The target is a bacterial BrnT family toxin.

Target sequence: MDFEWDENKRRGNLKKHGVDLLEAALIFEGDYTSRVDDRWDYGEERLISIGMASGECFVVVHTQRDERIRLISAWRGGRDERKIYEARFPRRNQSDEGKGRIDH

Starting binder sequence: QKSNYRFSIDFDLVRRLMPAYGLDPSDKIFRIVILNFARARLRFPSRPSPRSVLIAVIRQVKRAQ

The two are predicted to dock like this:
């Protein structure tokens, strides 16, 4: 898996949020959920991903550059972000029931 | 951009090599290996292949355990 970043942004993110972008990138090794970041017109499509690394929840802003993930910013997720993650990846539950399966 | 950095990581390879060198494959130690590997690549860009750097990092982390 290939990553890229701006080193000035990595240093700034560490100063502002106490999070190293490289550490937060470990969420992409496991399960993560993504949505489009539409808070602003960035001139490119940005994604917000929520995942877990070493028992910590991270929120990562990134974009796709061909085969690379460009890391933009990251911070530790709070209670709400962890709830979003756990709703998407419940323990041992099936998640393929999107075809309108309803208990009779 | 001139400040743009890159690194490639094969997470599956790292998880296979850790126990091959007697290193606990726990998520905590996996994280330490990845971060030390990334920092070693940035600090020593004239180093040999990425695989050689990764093995050296794994051995260093094992010695610190």
């Amino acid at each position: 898996m290939d990553f890229e970043w701006d080193e000035n942004k990595r240093r700034g993110n560490l100063k502002k949020h106490g999070v190293d972008l490289l550490e937060a990138a470990l969420i992409f090794e496991g399960d993560y959920t993504s949505r489009v970041d539409d808070r602003w017109d960035y001139g490119e499509e940005r994604l917000i991903s929520i995942g877990m690394a070493s028992g910590e929840c991270f929120v990562v802003v990134h974009t796709q550059r061909d085969e690379r993930i460009r890391l933009i910013s990251a911070w530790r997720g709070g209670r709400d972000e962890r709830k979003i993650y756990e709703a998407r990846f419940p323990r041992r539950n099936q998640s393929d029931e999107g075809k309108g399966r309803i208990d009779h | 951009q001139k400040s743009n950095y890159r690194f490639s990581i094969d997470f599956d390879l790292v998880r296979r090599l850790m126990p091959a060198y007697g290193l606990d494959p726990s998520d905590k130690i996996f994280r330490i290996v990845i971060l030390n590997f990334a920092r070693a690549r940035l600090r020593f860009p004239s180093r040999p292949s990425p695989r050689s750097v990764l093995i050296a990092v794994i051995r260093q982390v094992k010695r610190a355990q």

All structures and binding outcomes here are computed predictions, not measurements.

## Design 1: positions 7 and 42

The binder takes two mutations, F to L at position 7 in its strand and L to F at position 42 in its second helix. The starting design has no reliable placement on the target, so neither original residue has contacts to describe.

The pair is predicted to be tolerated without benefit, and the starting design remains the current lead. Binder L7 forms a backbone hydrogen bond with target F3 and rests against target W5, while binder F42 meets target E7. These contacts bring no apparent advantage.

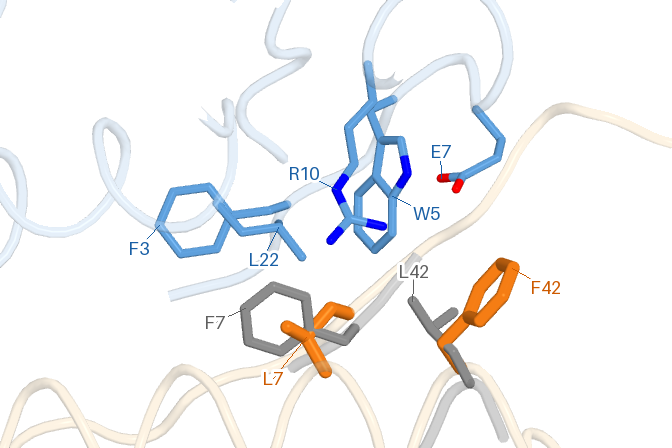
F to L at position 7 and L to F at position 42 near target F3, W5 and E7, with old side chains gray, new ones orange and target residues blue. Dashes in these pictures mark polar contacts in a single prediction; a bond that most other predictions lack is treated as absent in the text.

## Design 2: position 5

The mutation is Y to V at position 5, in the loop just before the binder's strand. The tyrosine has no dependable contacts in the starting design.

The result is a large predicted gain, and this design becomes the current lead. Binder V5 lies against target W5, and their backbones share a hydrogen bond. Valine is small and beta-branched and favors an extended backbone, which may help the binder pair with the target's strand.

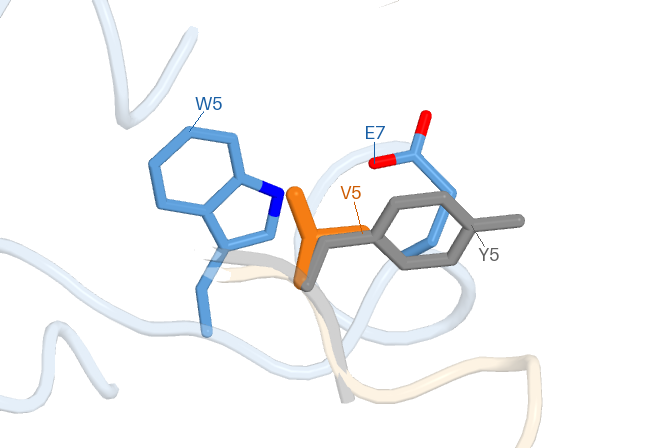
Y to V at position 5, beside target W5 and E7.

## Design 3: positions 7, 8 and 38

This design combines F to D at position 7, S to Q at position 8 and A to L at position 38. In the binder's strand, F7 pairs with the backbone of target F3 and touches target W5 and L22, while S8 hydrogen-bonds to target D2. Binder A38, in the second helix, also touches target L22.

The combination is predicted to be very damaging, and the binder no longer docks convincingly. Putting a charge against the nonpolar W5 and L22 of the target is a plausible cause, though crowding at position 8 or 38 could contribute.

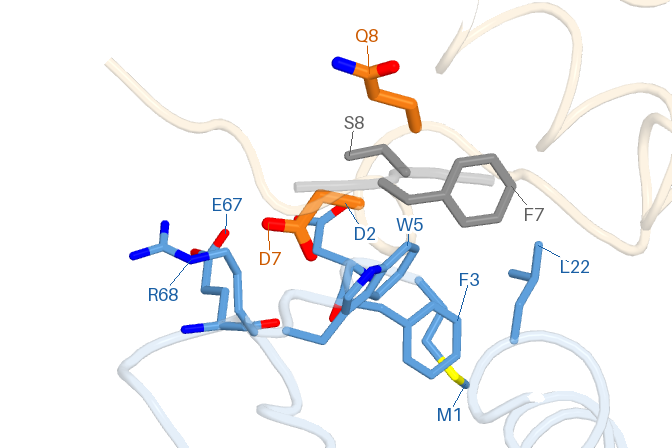
F to D at position 7 and S to Q at position 8, overlaid on the current lead's pose near target D2, F3, W5 and L22.

## Design 4: position 8

The only mutation is S to Y at position 8, where the binder's serine hydrogen-bonds to target D2.

The predicted effect is strongly negative, with no trustworthy bound arrangement left. A bulky, rigid ring may fit poorly beside the paired strands, and losing the serine's hydrogen bond may add to the cost.

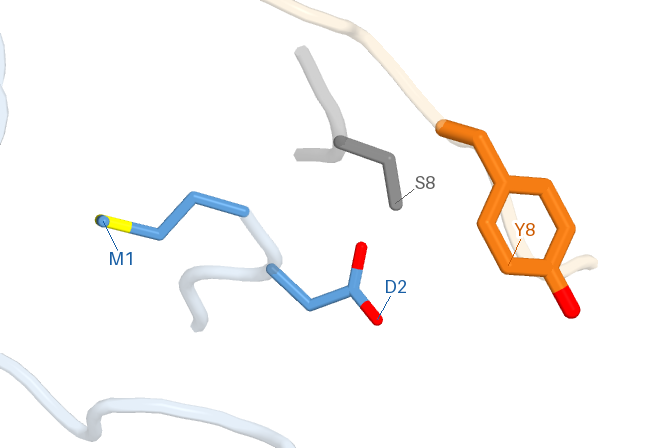
S to Y at position 8, overlaid on the current lead's pose near target M1 and D2.

## Design 5: position 11

In the binder's first helix, the mutation is F to K at position 11. The phenylalanine sits among target M1, F3, L26 and E29.

This is expected to reduce affinity. Binder K11 keeps contact with target M1 and forms a salt bridge with target E29, but leaves target F3 and L26. Binder I9 now touches target M1, while binder F7 loses target L22, and binder R15 and R31 lose their salt bridges to target E29 and E23, respectively. The new charge pair seems a poor trade for a ring covering a largely hydrophobic patch.

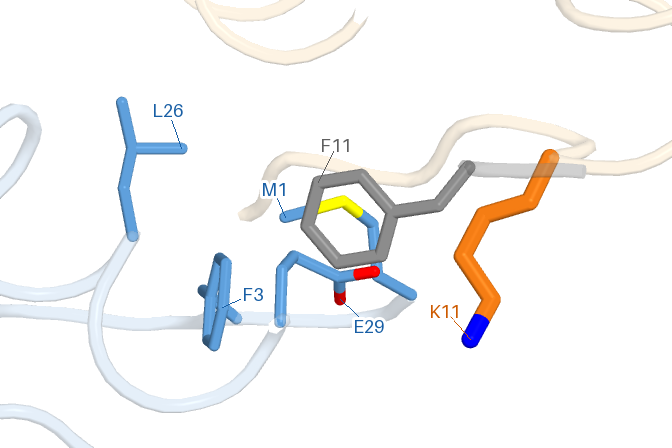
F to K at position 11, among target M1, F3, L26 and E29.

## Design 6: positions 11, 31 and 42

The mutations are F to V at position 11, R to E at position 31 and L to Y at position 42. Binder F11 covers the patch around target F3 and L26. In the binder's second helix, R31 forms a salt bridge with target E23 and touches target L26, and L42 leans on target W5.

A large predicted loss follows, and the binder's placement becomes uncertain. Valine may underfill the patch, and glutamate may repel target E23, but the individual effects cannot be separated.

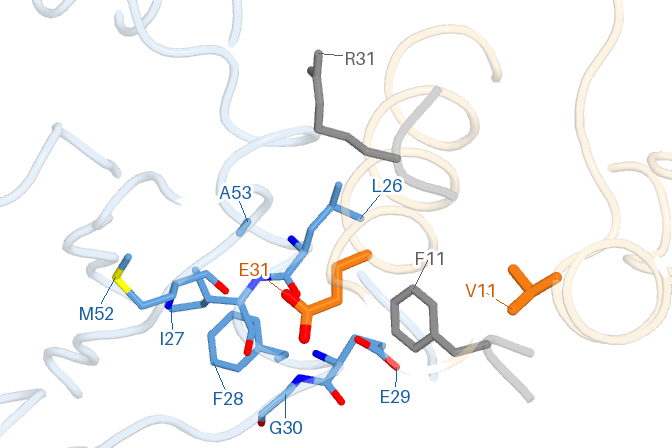
F to V at position 11 and R to E at position 31, overlaid on the current lead's pose near target L26 and E29.

## Design 7: position 11

Here the mutation is F to I at position 11, replacing the binder ring that contacts target M1, F3, L26 and E29.

Isoleucine is predicted to be harmful. Of those partners it retains only M1, which binder I9 now also touches. Hydrophobic character alone appears insufficient, and the site probably needs the reach and broad face of phenylalanine.

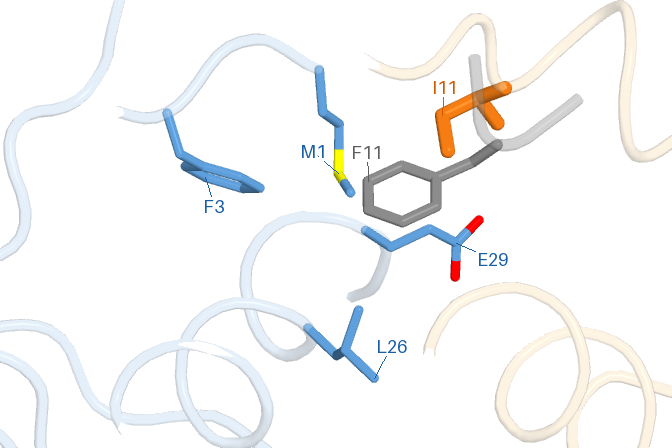
F to I at position 11, with target M1, F3, L26 and E29.

## Design 8: positions 6 and 8

The binder's strand receives R to I at position 6 and S to K at position 8. Binder R6 lies against target R68 despite their shared positive charge, and binder S8 hydrogen-bonds to target D2.

Together they are predicted to be harmless but no improvement, so the current lead stays. Binder I6 touches target R68, and binder K8 touches target D2 without the hydrogen bond. Binder I9 gains contact with target F3, and the backbone of binder D27 bonds to target S54. Neither original side chain seems essential, although opposing effects could be cancelling.

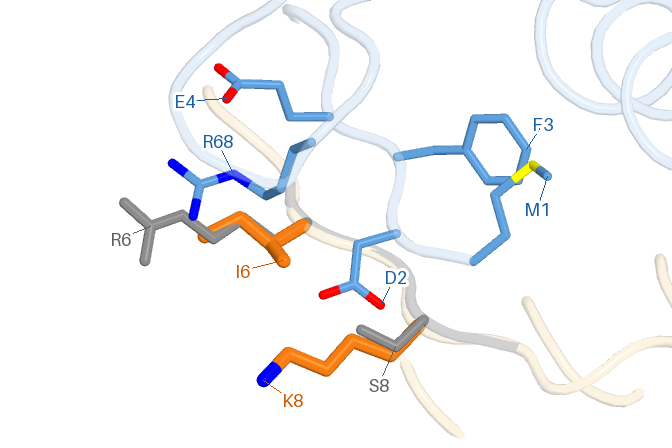
R to I at position 6 and S to K at position 8, near target D2, E4 and R68.

## Design 9: positions 5 and 52

This design pairs V to R at position 5 with S to D at position 52. Binder V5 contacts target W5 and pairs with its backbone, while binder S52, in the third helix, has no lasting target contact.

The predicted effect is negative. The binder shifts, and its R5 pairs with the backbone of target E7 instead. Binder R6 trades the nearby charge of target R68 for those of R65 and R70, and gains a salt bridge with target E4. Binder S3 and N4 lose hydrogen bonds to target E7 and R70, respectively. Since binder D52 still has no stable partner, losing valine is the likelier cause, though it is not isolated.

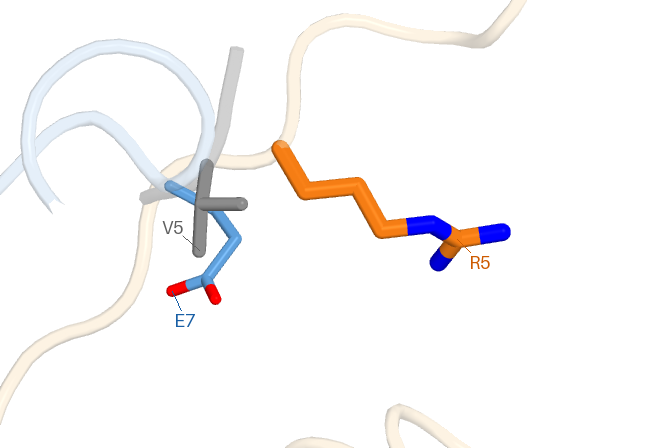
V to R at position 5 near target E7, with the previous binder overlaid on the new pose.

## Design 10: positions 5, 39 and 41

The mutations are V to T at position 5, R to N at position 39 and R to V at position 41. Binder V5 sits against target W5, and neither arginine, both in the second helix, engages the target consistently.

The set is expected to enhance affinity, and all three mutations pass into the current lead. Binder T5 preserves valine's contacts and adds a hydrogen bond to target E7. Binder N39 only grazes target R10, and binder V41 has no steady partner. Binder S3 swaps its backbone pairing with target E7 for a side-chain bond to that residue's backbone, and the backbone of binder D27 bonds to target S54. Threonine plausibly helps by adding a hydroxyl to a valine-like shape, but the other mutations may share the credit.

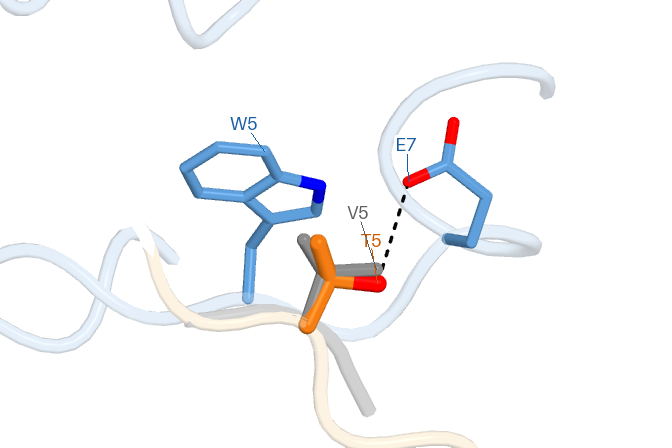
V to T at position 5, beside target W5 and E7.

## Design 11: positions 11, 15 and 31

The binder's helices take F to I at position 11, R to F at position 15 and R to L at position 31. Binder F11 covers target F3 and L26, while binder R15 and R31 form salt bridges with target E29 and E23, respectively.

These mutations are predicted to be highly damaging, leaving no credible docking. Isoleucine at position 11 is already unfavorable alone, and removing the partners of both glutamates probably compounds the problem.

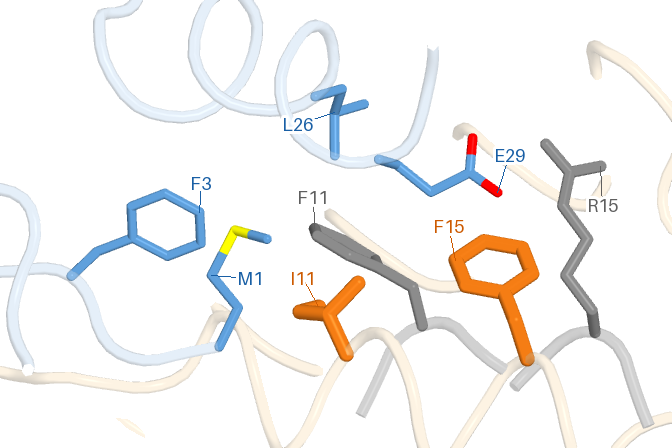
F to I at position 11 and R to F at position 15, overlaid on the current lead's pose near target M1, F3, L26 and E29.

## Design 12: positions 9 and 35

The design carries I to E at position 9 and L to V at position 35. Binder I9, in the strand, pairs with the backbone of target M1 and touches target F3. Binder L35, in the second helix, contacts target L22 and E23.

Affinity is expected to fall sharply, and no reliable complex emerges. Glutamate would bring a charge beside target F3, and the shorter valine may not reach target L22. Either could be responsible.

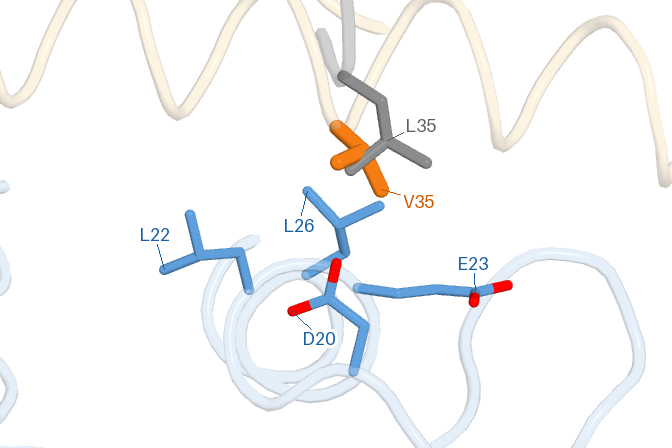
L to V at position 35, near target D20, L22, E23 and L26.

## Design 13: positions 15 and 30

The mutations are R to P at position 15, in the first helix, and F to L at position 30, in the second. Both original residues meet target E29, the arginine through a salt bridge and the phenylalanine through packing.

The predicted loss is large, with the binder's position unresolved. Proline removes the charge pair and may distort the helix, although the smaller side chain at position 30 could also matter.

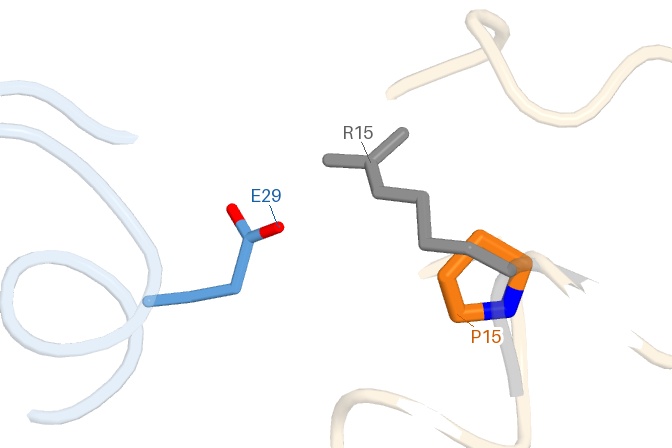
R to P at position 15, overlaid on the current lead's pose near target E29.

## Design 14: positions 11 and 28

This design has F to N at position 11 and K to D at position 28. Binder F11 contacts target M1, F3, L26 and E29, whereas binder K28, in the second helix, merely brushes target S54.

The pair is predicted to be very harmful, and a dependable binding mode is lost. A small polar residue probably cannot cover the hydrophobic patch, consistent with the other replacements of F11. Adding aspartate near an acidic target surface may also hurt.

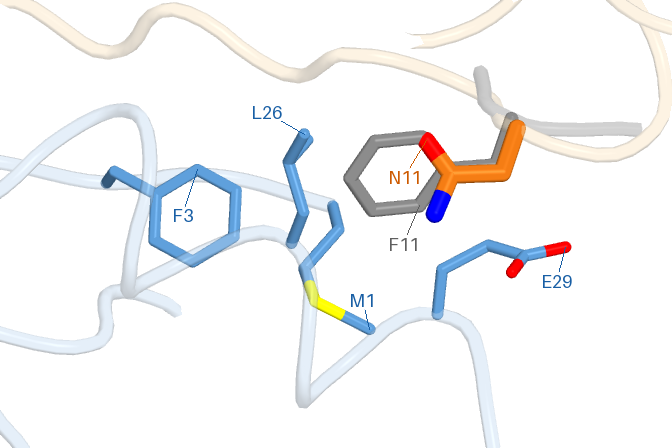
F to N at position 11, overlaid on the current lead's pose near target M1, F3, L26 and E29.

## Design 15: position 6

The single mutation is R to H at position 6, where the binder's arginine lies against the like-charged target R68.

Histidine is expected to reduce affinity greatly. It touches target E4 and R68 and hydrogen-bonds to the latter, but binder S3 and T5 both lose their hydrogen bonds to target E7. A loosened neighboring loop may be involved, though the contacts do not fully explain so large a drop.

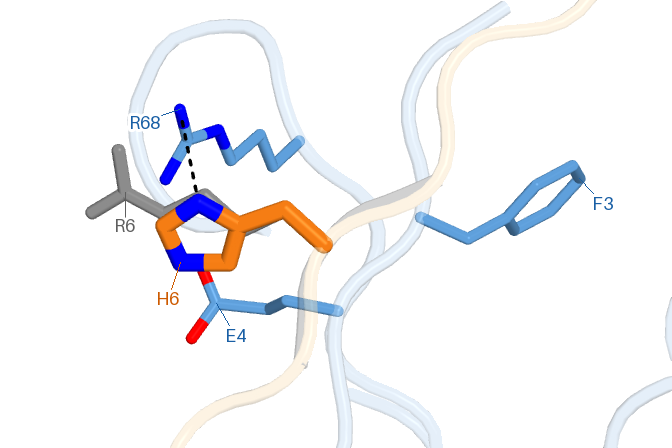
R to H at position 6, near target F3, E4 and R68.

## Design 16: positions 42 and 48

The mutations are L to P at position 42 and P to M at position 48. Binder L42, in the second helix, rests on target W5, and binder P48, in a loop, has no consistent target contact.

The pair is predicted to be highly advantageous and joins the current lead. The binder shifts, bringing its P42 against target E7, while its M48 has no steady partner. Binder T5 moves its backbone pairing from target W5 to E7 and hydrogen-bonds to target D6. Binder R6 approaches target R70, and binder S3 and N4 lose their hydrogen bonds to target E7 and R70.

Proline may reshape the end of the helix and let the strands align differently, but removing proline at position 48 could matter too. Pairing with target E7 is unlikely to be the whole explanation, since design 9 also has it.

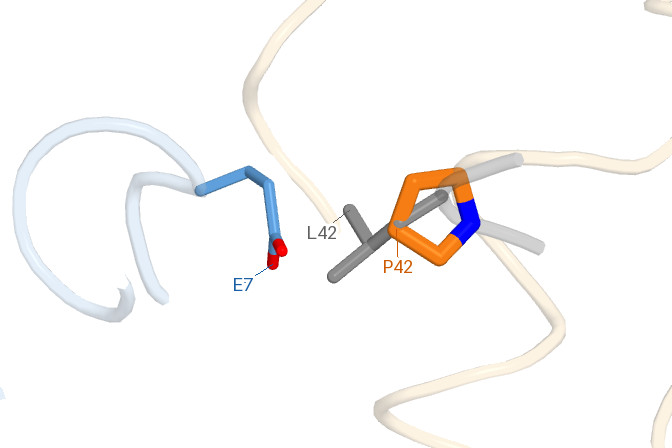
L to P at position 42 near target E7, with the previous binder overlaid on the new pose.

## The final design

Design 16 is the best overall, with a large predicted gain over the start and a confidently modelled interface. Its net mutations are Y to T at position 5, R to N at position 39, R to V at position 41, L to P at position 42 and P to M at position 48.

Final binder sequence: QKSNTRFSIDFDLVRRLMPAYGLDPSDKIFRIVILNFANAVPRFPSRMSPRSVLIAVIRQVKRAQ

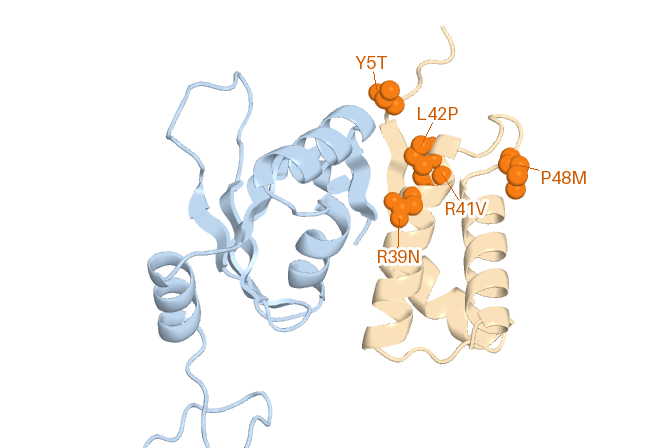
The final complex, with the target pale blue, the binder pale orange and side chains that differ from the start as orange spheres.

## What the target wants

The predictions favor a binder that pairs with the target's N-terminal strand. In the final pose, binder T5, F7, I9 and F11 form backbone hydrogen bonds with target E7, W5, F3 and M1, respectively. A small beta-branched residue does best at position 5, and phenylalanine at position 11 outperforms every replacement tried.

They also favor nonpolar cover for target W5, L22 and L26, supplied by binder F7, I9, F11, F30, I34, L35, F37, A38 and V41. Around that core, binder R15 and R31 offer positive charge to target E29 and E23, and binder N39 hydrogen-bonds to target R10. Most of these roles rest on modelled contacts or combined mutations.

The predictions argue against tyrosine at position 5 or 8, histidine at position 6, and smaller or polar residues at position 11. With less certainty, they also disfavor arginine at position 5, acidic residues at positions 7 and 9, and removing the arginines at positions 15 and 31.